Antibody Fv design against a Chloroflexota DUF1801 protein

The target is the DUF1801 domain-containing protein from Chloroflexota bacterium.

Target sequence: MDAEVDRLLIRHTPIVREIAARVRRLILEAMPGAVEQVDPPDGLIAYGTGPRLGEQVLAIAPHANHVNLQFADGVDLADPAGLLEGTGKRVRHVKSRTLEDAERPALGELIAQAVARRRTPGKGTAGNPSRRT

Starting Fv, numbered sequentially along each chain: VH: QVQLLQGGAGLLKPSETLSLTCAVYGGSLSFYILSWIRQPPGKGLEWIGEIYDGGNTNYNPSLESRISISVDTSKNQVFLRVRFVTAADTAVYFCSGGNFWWEEYLGLAIWGQGTMVTVSS VL: DIVMTQSPLSLPVTPGEPASISCRSSQSVQSSEGNNFLVWYLQKPGQAPHLLIYLASNRASGVPGRFSGSGSGTDFTLKISRVEVEDVGVYYCMQNFDDHFTFGQGTKLEIK

Predicted structure:
Amino acid sequence: MDAEVDRLLIRHTPIVREIAARVRRLILEAMPGAVEQVDPPDGLIAYGTGPRLGEQVLAIAPHANHVNLQFADGVDLADPAGLLEGTGKRVRHVKSRTLEDAERPALGELIAQAVARRRTPGKGTAGNPSRRT
Amino acid sequence: QVQLLQGGAGLLKPSETLSLTCAVYGGSLSFYILSWIRQPPGKGLEWIGEIYDGGNTNYNPSLESRISISVDTSKNQVFLRVRFVTAADTAVYFCSGGNFWWEEYLGLAIWGQGTMVTVSS
Amino acid sequence: DIVMTQSPLSLPVTPGEPASISCRSSQSVQSSEGNNFLVWYLQKPGQAPHLLIYLASNRASGVPGRFSGSGSGTDFTLKISRVEVEDVGVYYCMQNFDDHFTFGQGTKLEIK
């Protein structure tokens, strides 16, 4: 595990760390060559096709008792299992409270959709979608 | 936590260019959308514009012809320039912003300390 | 631009009493999903503004429980259930629905 990722995750309980590590593996398997960026102050690990905001696709947000997987353009994803939550203009998240939650096939399907939409560097809608031209 | 520290010139003559800096400490610009806001003495807040995605900008239309906001990602800094200043540009200038992943929920969550700018008459 | 109108502009209050500040937008700041993109700030004397309430009704971290926000669409209210001396300052609403954020005129809360 990357040293920056480990430093972020050590702040959290063992179960939260385990869930976050499982979600991280899912992302890296779905997005070969992902650019991983840690944001320690806001407790985030972002994943994208490059380092810019517009290239970010997903972010892991560990909390006290669960892990959220943030989807930059969550409003655009098909969600037949009803996993997406959130009130933002575009960002949605999926909450995982257990390791079993992180292993739901429907979560893997949302990750795959998000990655498929973001194959081209620099052309995503993740930065500030209302301001894209 | 993330802090915004401001710098730049405080006293200008009419027609000069205002130049201000905002440095991000404890976090990365790659996660933030940063704005400039100004407040004339005894008056309310006016949003000037924002910068995101390493260089994309969105400006208040009333000021757009005179302003530019830029970023130096290697220094983790954002800049405001206001050309052709007049006494009407006298104000405290704030940089402010939010993390992209939370900005839709929180608005302008972090603020710099403010820089008083006076344009002599 | 979405014009934000606050009332009252000046609000003298006795400590321990409630206070209420109104904010009205010139057009809806509510998303199709029902979320209200309306923020409240407090600017204490000599300080930068700080976040009180986001999404019309959610308290920011560290904000005392005496602060509450409510409303939808175009009409919003900030309430302080029991004003304390430390609450003096100027309260601003802001919409973050549109690309160009706009603030209300401010409401100066003072101890009378």

All structures and binding outcomes here are computed predictions, not measurements.

With tyrosine in place of VH Trp101, the first mutant is predicted to bind worse than the starting design, which remains the template. The CDR-H3 tryptophan lies against target Leu44, Leu58, Ala59, Gln70, Phe71 and Ala72. Tyrosine keeps its hydrogen bond to target Gln56 and picks up Val91, but loses Leu58 and Phe71, suggesting that the larger indole fills this hydrophobic site better.

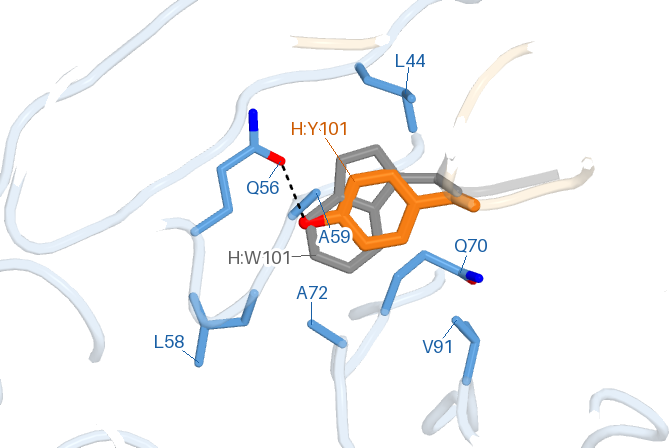
Tyrosine in place of VH Trp101 near target Leu44, Gln56 and Leu58, with the old side chain gray, the new one orange and target residues blue. Dashes in these pictures mark polar contacts in a single prediction; the text goes by what most predictions agree on, which may be fewer bonds.

Serine in place of VH Tyr105 is predicted to boost binding. Tyrosine rests on target Thr87 and Gly88, whereas serine makes no lasting contact. Elsewhere, the VH Trp101 backbone gains a hydrogen bond to target Gln70, so removing the ring may let CDR-H3 settle differently. This mutant becomes the template.

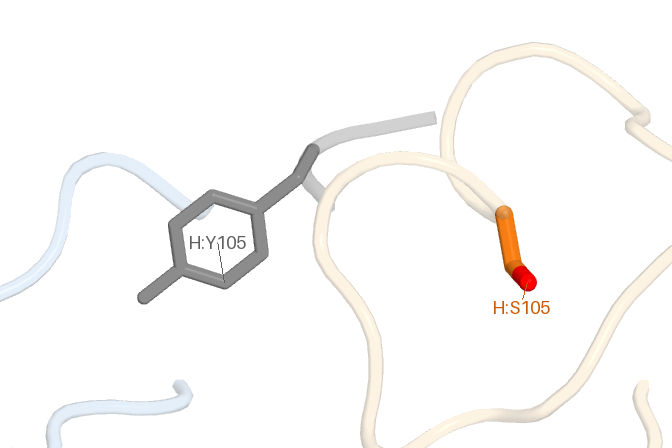
Serine in place of VH Tyr105, with the old binder laid onto the new pose and no target residue near enough to draw.

Arginine in place of VH Phe100 gives a mutant predicted to bind better. Phenylalanine touches target Leu53, Ala72, Val91 and Pro129. Arginine keeps only Leu53 but adds a hydrogen bond to target Gln56, while VH Trp101 takes over Val91 and VH Glu103 forms a salt bridge with target Arg131. The site seems to suit a long side chain with a broad polar tip, and the mutation is carried forward.

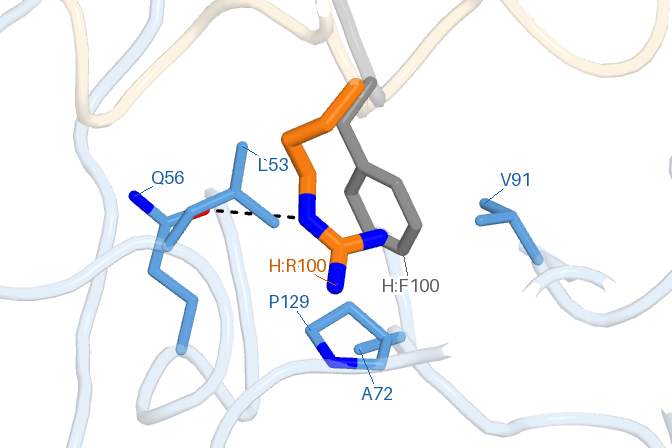
Arginine in place of VH Phe100, with target Leu53, Gln56, Ala72, Val91 and Pro129.

Together, histidine in place of VH Phe31 and aspartate in place of VL Glu33 are predicted to diminish binding greatly. The CDR-H1 phenylalanine covers target Gln37, Val38, Asp39, Leu44 and Ala46; histidine retains just Asp39 and hydrogen-bonds to Gln56. In CDR-L1, aspartate preserves the salt bridge to target Arg92. Lost packing at VH 31 is the likelier cause, though this mutant cannot separate the mutations. Neither is kept.

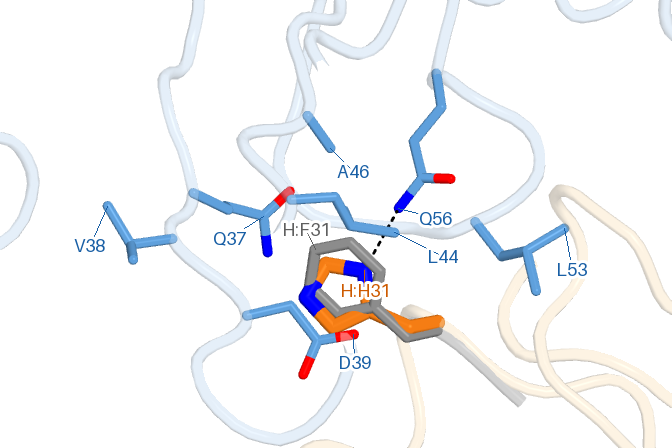
Histidine in place of VH Phe31, with target Gln37, Val38, Asp39, Leu44, Ala46 and Gln56.

With phenylalanine in place of VL Asp99, the Fv is predicted to bind worse. The CDR-L3 aspartate only grazes target Ser130, Arg131 and Arg132. Phenylalanine leans on Arg132, but VH Glu50 and Glu103 both lose their salt bridges to Arg131. Exchanging an acid for a ring probably unsettles this basic target tail, and the template stands.

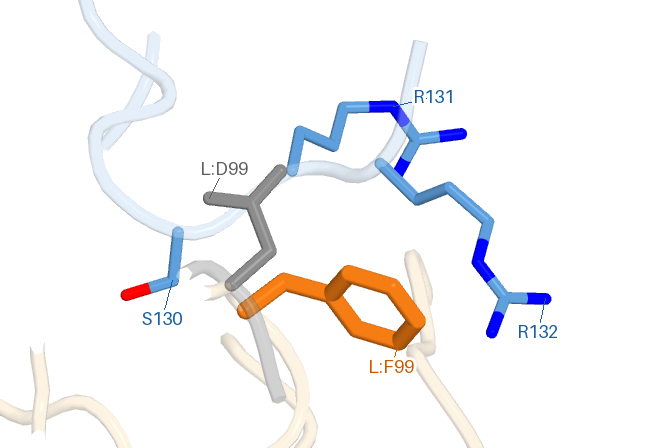
Phenylalanine in place of VL Asp99, with target Ser130, Arg131 and Arg132.

Arginine in place of VH Asn56 is predicted to diminish binding. The CDR-H2 asparagine hydrogen-bonds to target Asn128, while arginine finds no stable partner, and VH Trp101 slips off target Val91. A short, neutral amide may fit better beside the arginine-rich tail, and asparagine stays.

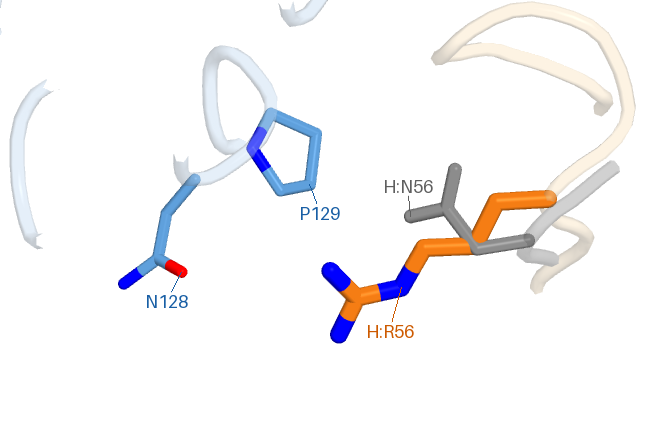
Arginine in place of VH Asn56, with target Asn128 and Pro129.

A mutant with arginine in place of VH Asp53 is predicted to bind far worse. This CDR-H2 aspartate sits against target Arg52 and Leu53 and hydrogen-bonds to the Leu53 backbone. Arginine gives up that bond and, despite a salt bridge to target Asp73, comes close to target Arg90 and Arg118. VH Arg100 also loses its bond to target Gln56. Charge repulsion and a disturbed interface plausibly outweigh the new salt bridge, and the mutation is dropped.

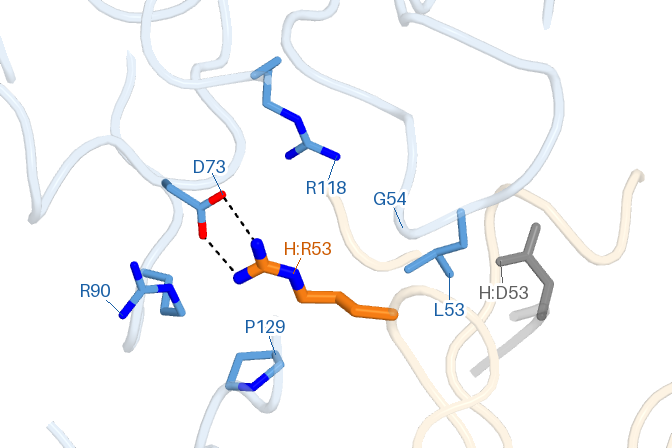
Arginine in place of VH Asp53, with the old binder laid onto the new pose, near target Leu53, Asp73, Arg90 and Arg118.

Threonine in place of VH Phe31 is predicted to diminish binding sharply. The small side chain merely brushes target Asp39, Asp42 and Leu53, leaving the patch around Val38, Leu44 and Ala46 uncovered. VH Asn99 loses its hydrogen bond to target Asp39 as well. As with histidine, the result points to a need for a large hydrophobic ring, and the template keeps phenylalanine.

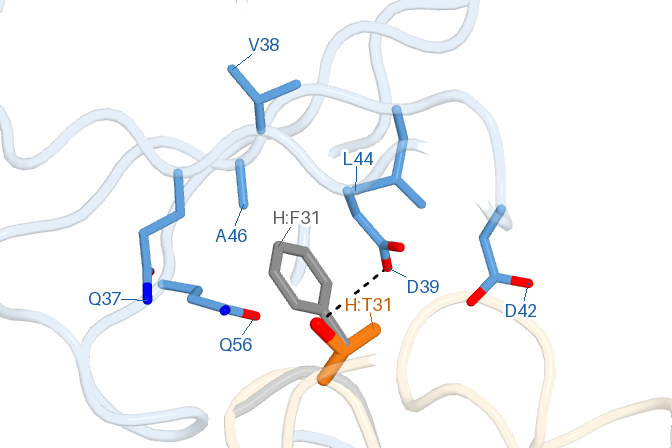
Threonine in place of VH Phe31, with target Val38, Asp39, Asp42, Leu44 and Ala46.

Phenylalanine in place of VH Tyr52 leaves predicted binding about the same. Both rings contact target Pro129 from CDR-H2, and phenylalanine also reaches Asn128. The hydroxyl appears to contribute little, and the template is unchanged.

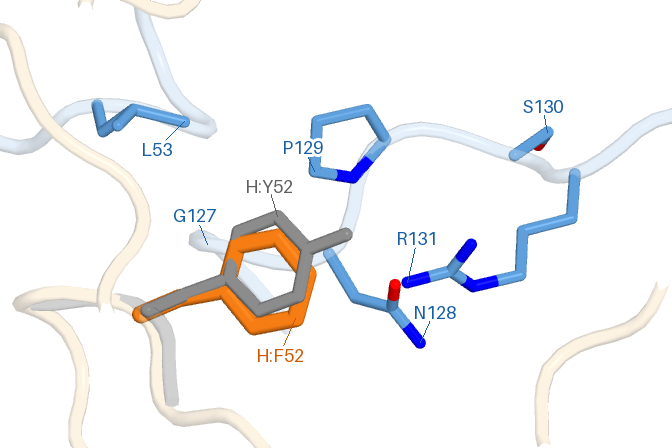
Phenylalanine in place of VH Tyr52, with target Asn128 and Pro129.

With leucine in place of VH Gly54, the mutant is predicted to bind much worse. Glycine has no persistent target contact. Leucine meets target Arg52, but VH Arg100 loses its bond to target Gln56 and VH Trp101 leaves Val91. The added bulk may shift the binder, or CDR-H2 may need glycine's backbone freedom. Glycine is retained.

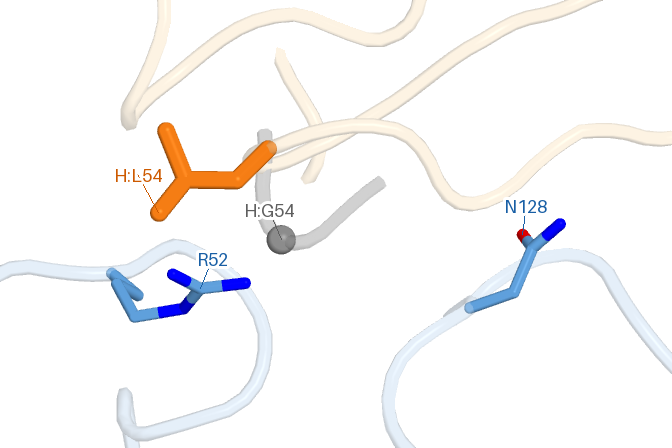
Leucine in place of VH Gly54, with target Arg52 and Asn128.

Lysine in place of VH Arg100 is predicted to diminish binding substantially. Lysine still lies along target Leu53 and bonds to its backbone, but the hydrogen bond to Gln56 disappears. Positive charge alone is apparently insufficient: arginine's flat guanidinium group can donate hydrogen bonds across a wider span. The template keeps arginine.

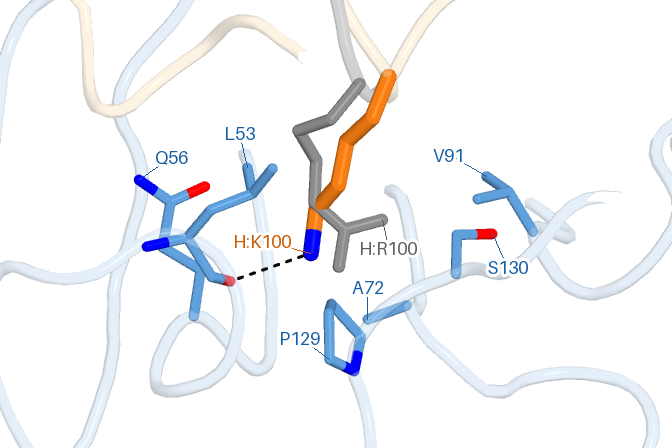
Lysine in place of VH Arg100, with target Leu53, Gln56 and Val91.

Serine in place of VH Leu106, combined with threonine in place of VL Asn96, is predicted to boost binding. The CDR-H3 leucine has no regular target contact, and serine only skims target Arg131 and Thr133. In CDR-L3, threonine keeps the backbone hydrogen bond to target Lys89. VH Tyr52 and Arg100 gain hydrogen bonds to the backbone of target Arg132, although VH Glu103 loses its salt bridge to Arg131. A repositioned target tail may explain the gain, but neither mutation can be credited alone. Both enter the template.

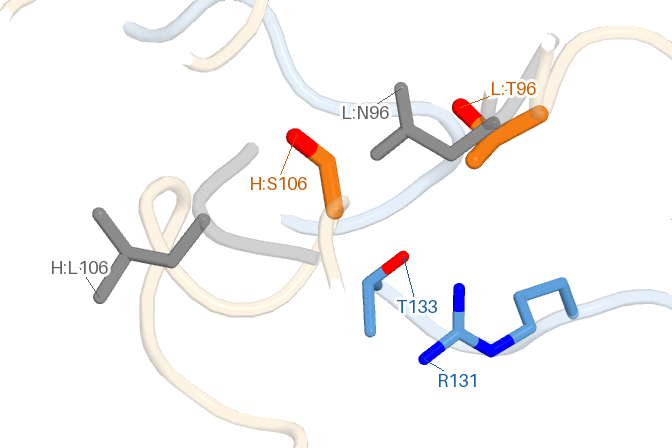
Serine in place of VH Leu106 and threonine in place of VL Asn96, with target Arg131 and Thr133.

With alanine in place of VH Tyr52, predicted binding is essentially unchanged. In this template, tyrosine contacts target Leu53 and Arg132 and hydrogen-bonds to the backbone of Ser130 and Arg132. Alanine has only a glancing contact with Leu53. The contacts do not explain so mild a result, though it agrees with the earlier tolerance of phenylalanine. Tyrosine stays.

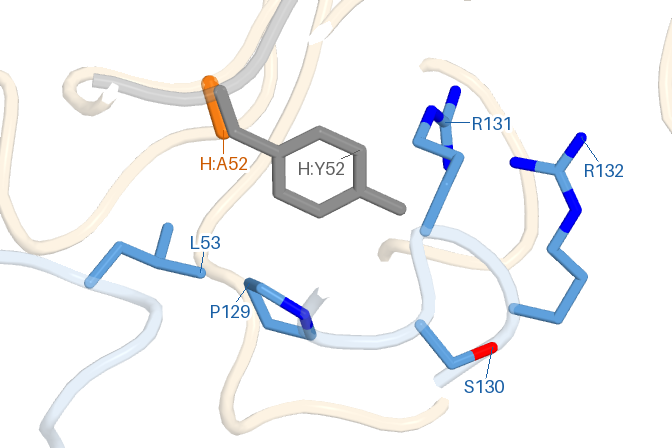
Alanine in place of VH Tyr52, with target Leu53, Ser130 and Arg132.

On the current template, lysine in place of VH Arg100 is predicted to bind far worse. Arginine now links target Gln56 with the backbones of Leu53 and Arg132. Lysine holds only Leu53 and sits near the like charge of target Arg118. This supports the inference that the guanidinium group matters, and lysine is again left out.

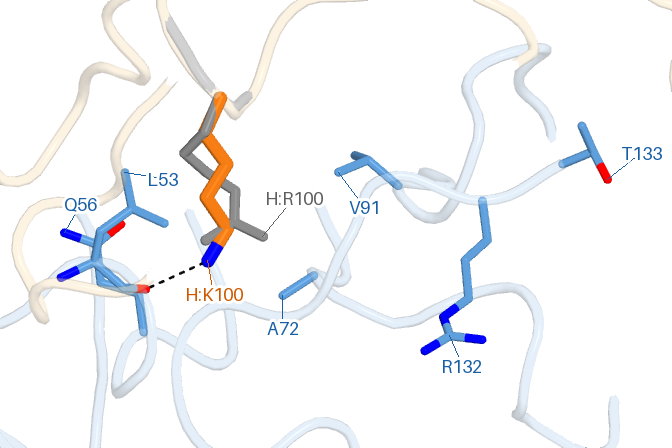
Lysine in place of VH Arg100, with target Leu53, Gln56 and Arg132.

Arginine in place of VH Ile33, along with tryptophan in place of VL Phe97, is predicted to diminish binding greatly. The CDR-H1 isoleucine rests against target Arg131, where arginine puts one positive charge beside another. In CDR-L3, tryptophan touches target Thr133, but the backbone hydrogen bond to Lys89 is lost. Either mutation could be responsible, and neither is adopted.

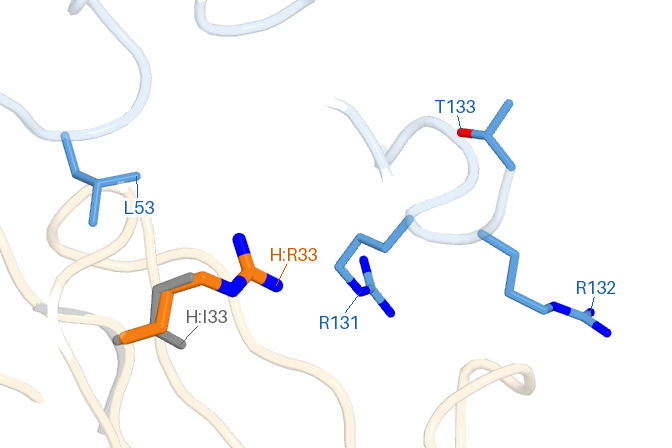
Arginine in place of VH Ile33, with target Leu53, Arg131, Arg132 and Thr133.

The best design carries VH Arg100, Ser105 and Ser106 and VL Thr96. It is predicted to bind far better than the starting Fv, with a confidently modelled interface.

Final sequence: VH: QVQLLQGGAGLLKPSETLSLTCAVYGGSLSFYILSWIRQPPGKGLEWIGEIYDGGNTNYNPSLESRISISVDTSKNQVFLRVRFVTAADTAVYFCSGGNRWWEESSGLAIWGQGTMVTVSS VL: DIVMTQSPLSLPVTPGEPASISCRSSQSVQSSEGNNFLVWYLQKPGQAPHLLIYLASNRASGVPGRFSGSGSGTDFTLKISRVEVEDVGVYYCMQTFDDHFTFGQGTKLEIK

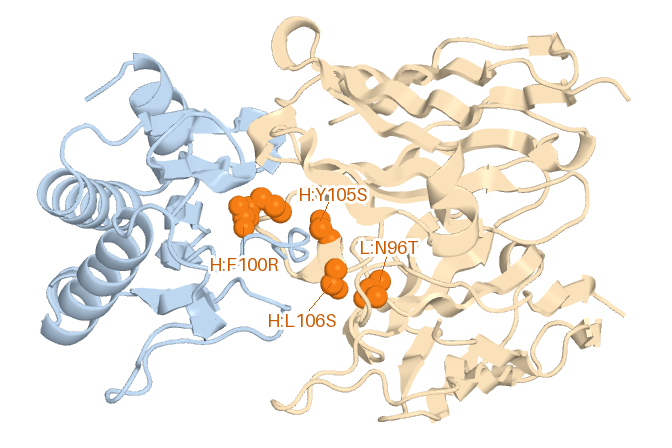
The whole final complex, with the target pale blue, the binder pale orange and side chains that differ from the start as orange spheres.

For this target, the predictions favor large aromatic side chains on the hydrophobic strand surface: phenylalanine at VH 31 over target Val38, Leu44 and Ala46, and tryptophan at VH 101 against Leu58 and Phe71. They favor arginine at VH 100, bridging target Leu53, Gln56 and Arg132, along with aspartate at VH 53, glycine at VH 54 and asparagine at VH 56. Serine is preferred to tyrosine at VH 105, and VH Ser106 with VL Thr96 is favored as a pair. VH 52 is tolerant. Acidic residues pair with target arginines in the final model, VH Glu50 with Arg131 and VL Glu33 with Arg92.

The predictions argue against smaller side chains at VH 31 and 101, lysine at VH 100, bulk at VH 54 and a ring replacing the acid at VL 99. They also disfavor arginine at VH 53 and 56, and possibly at VH 33, all near basic parts of the target.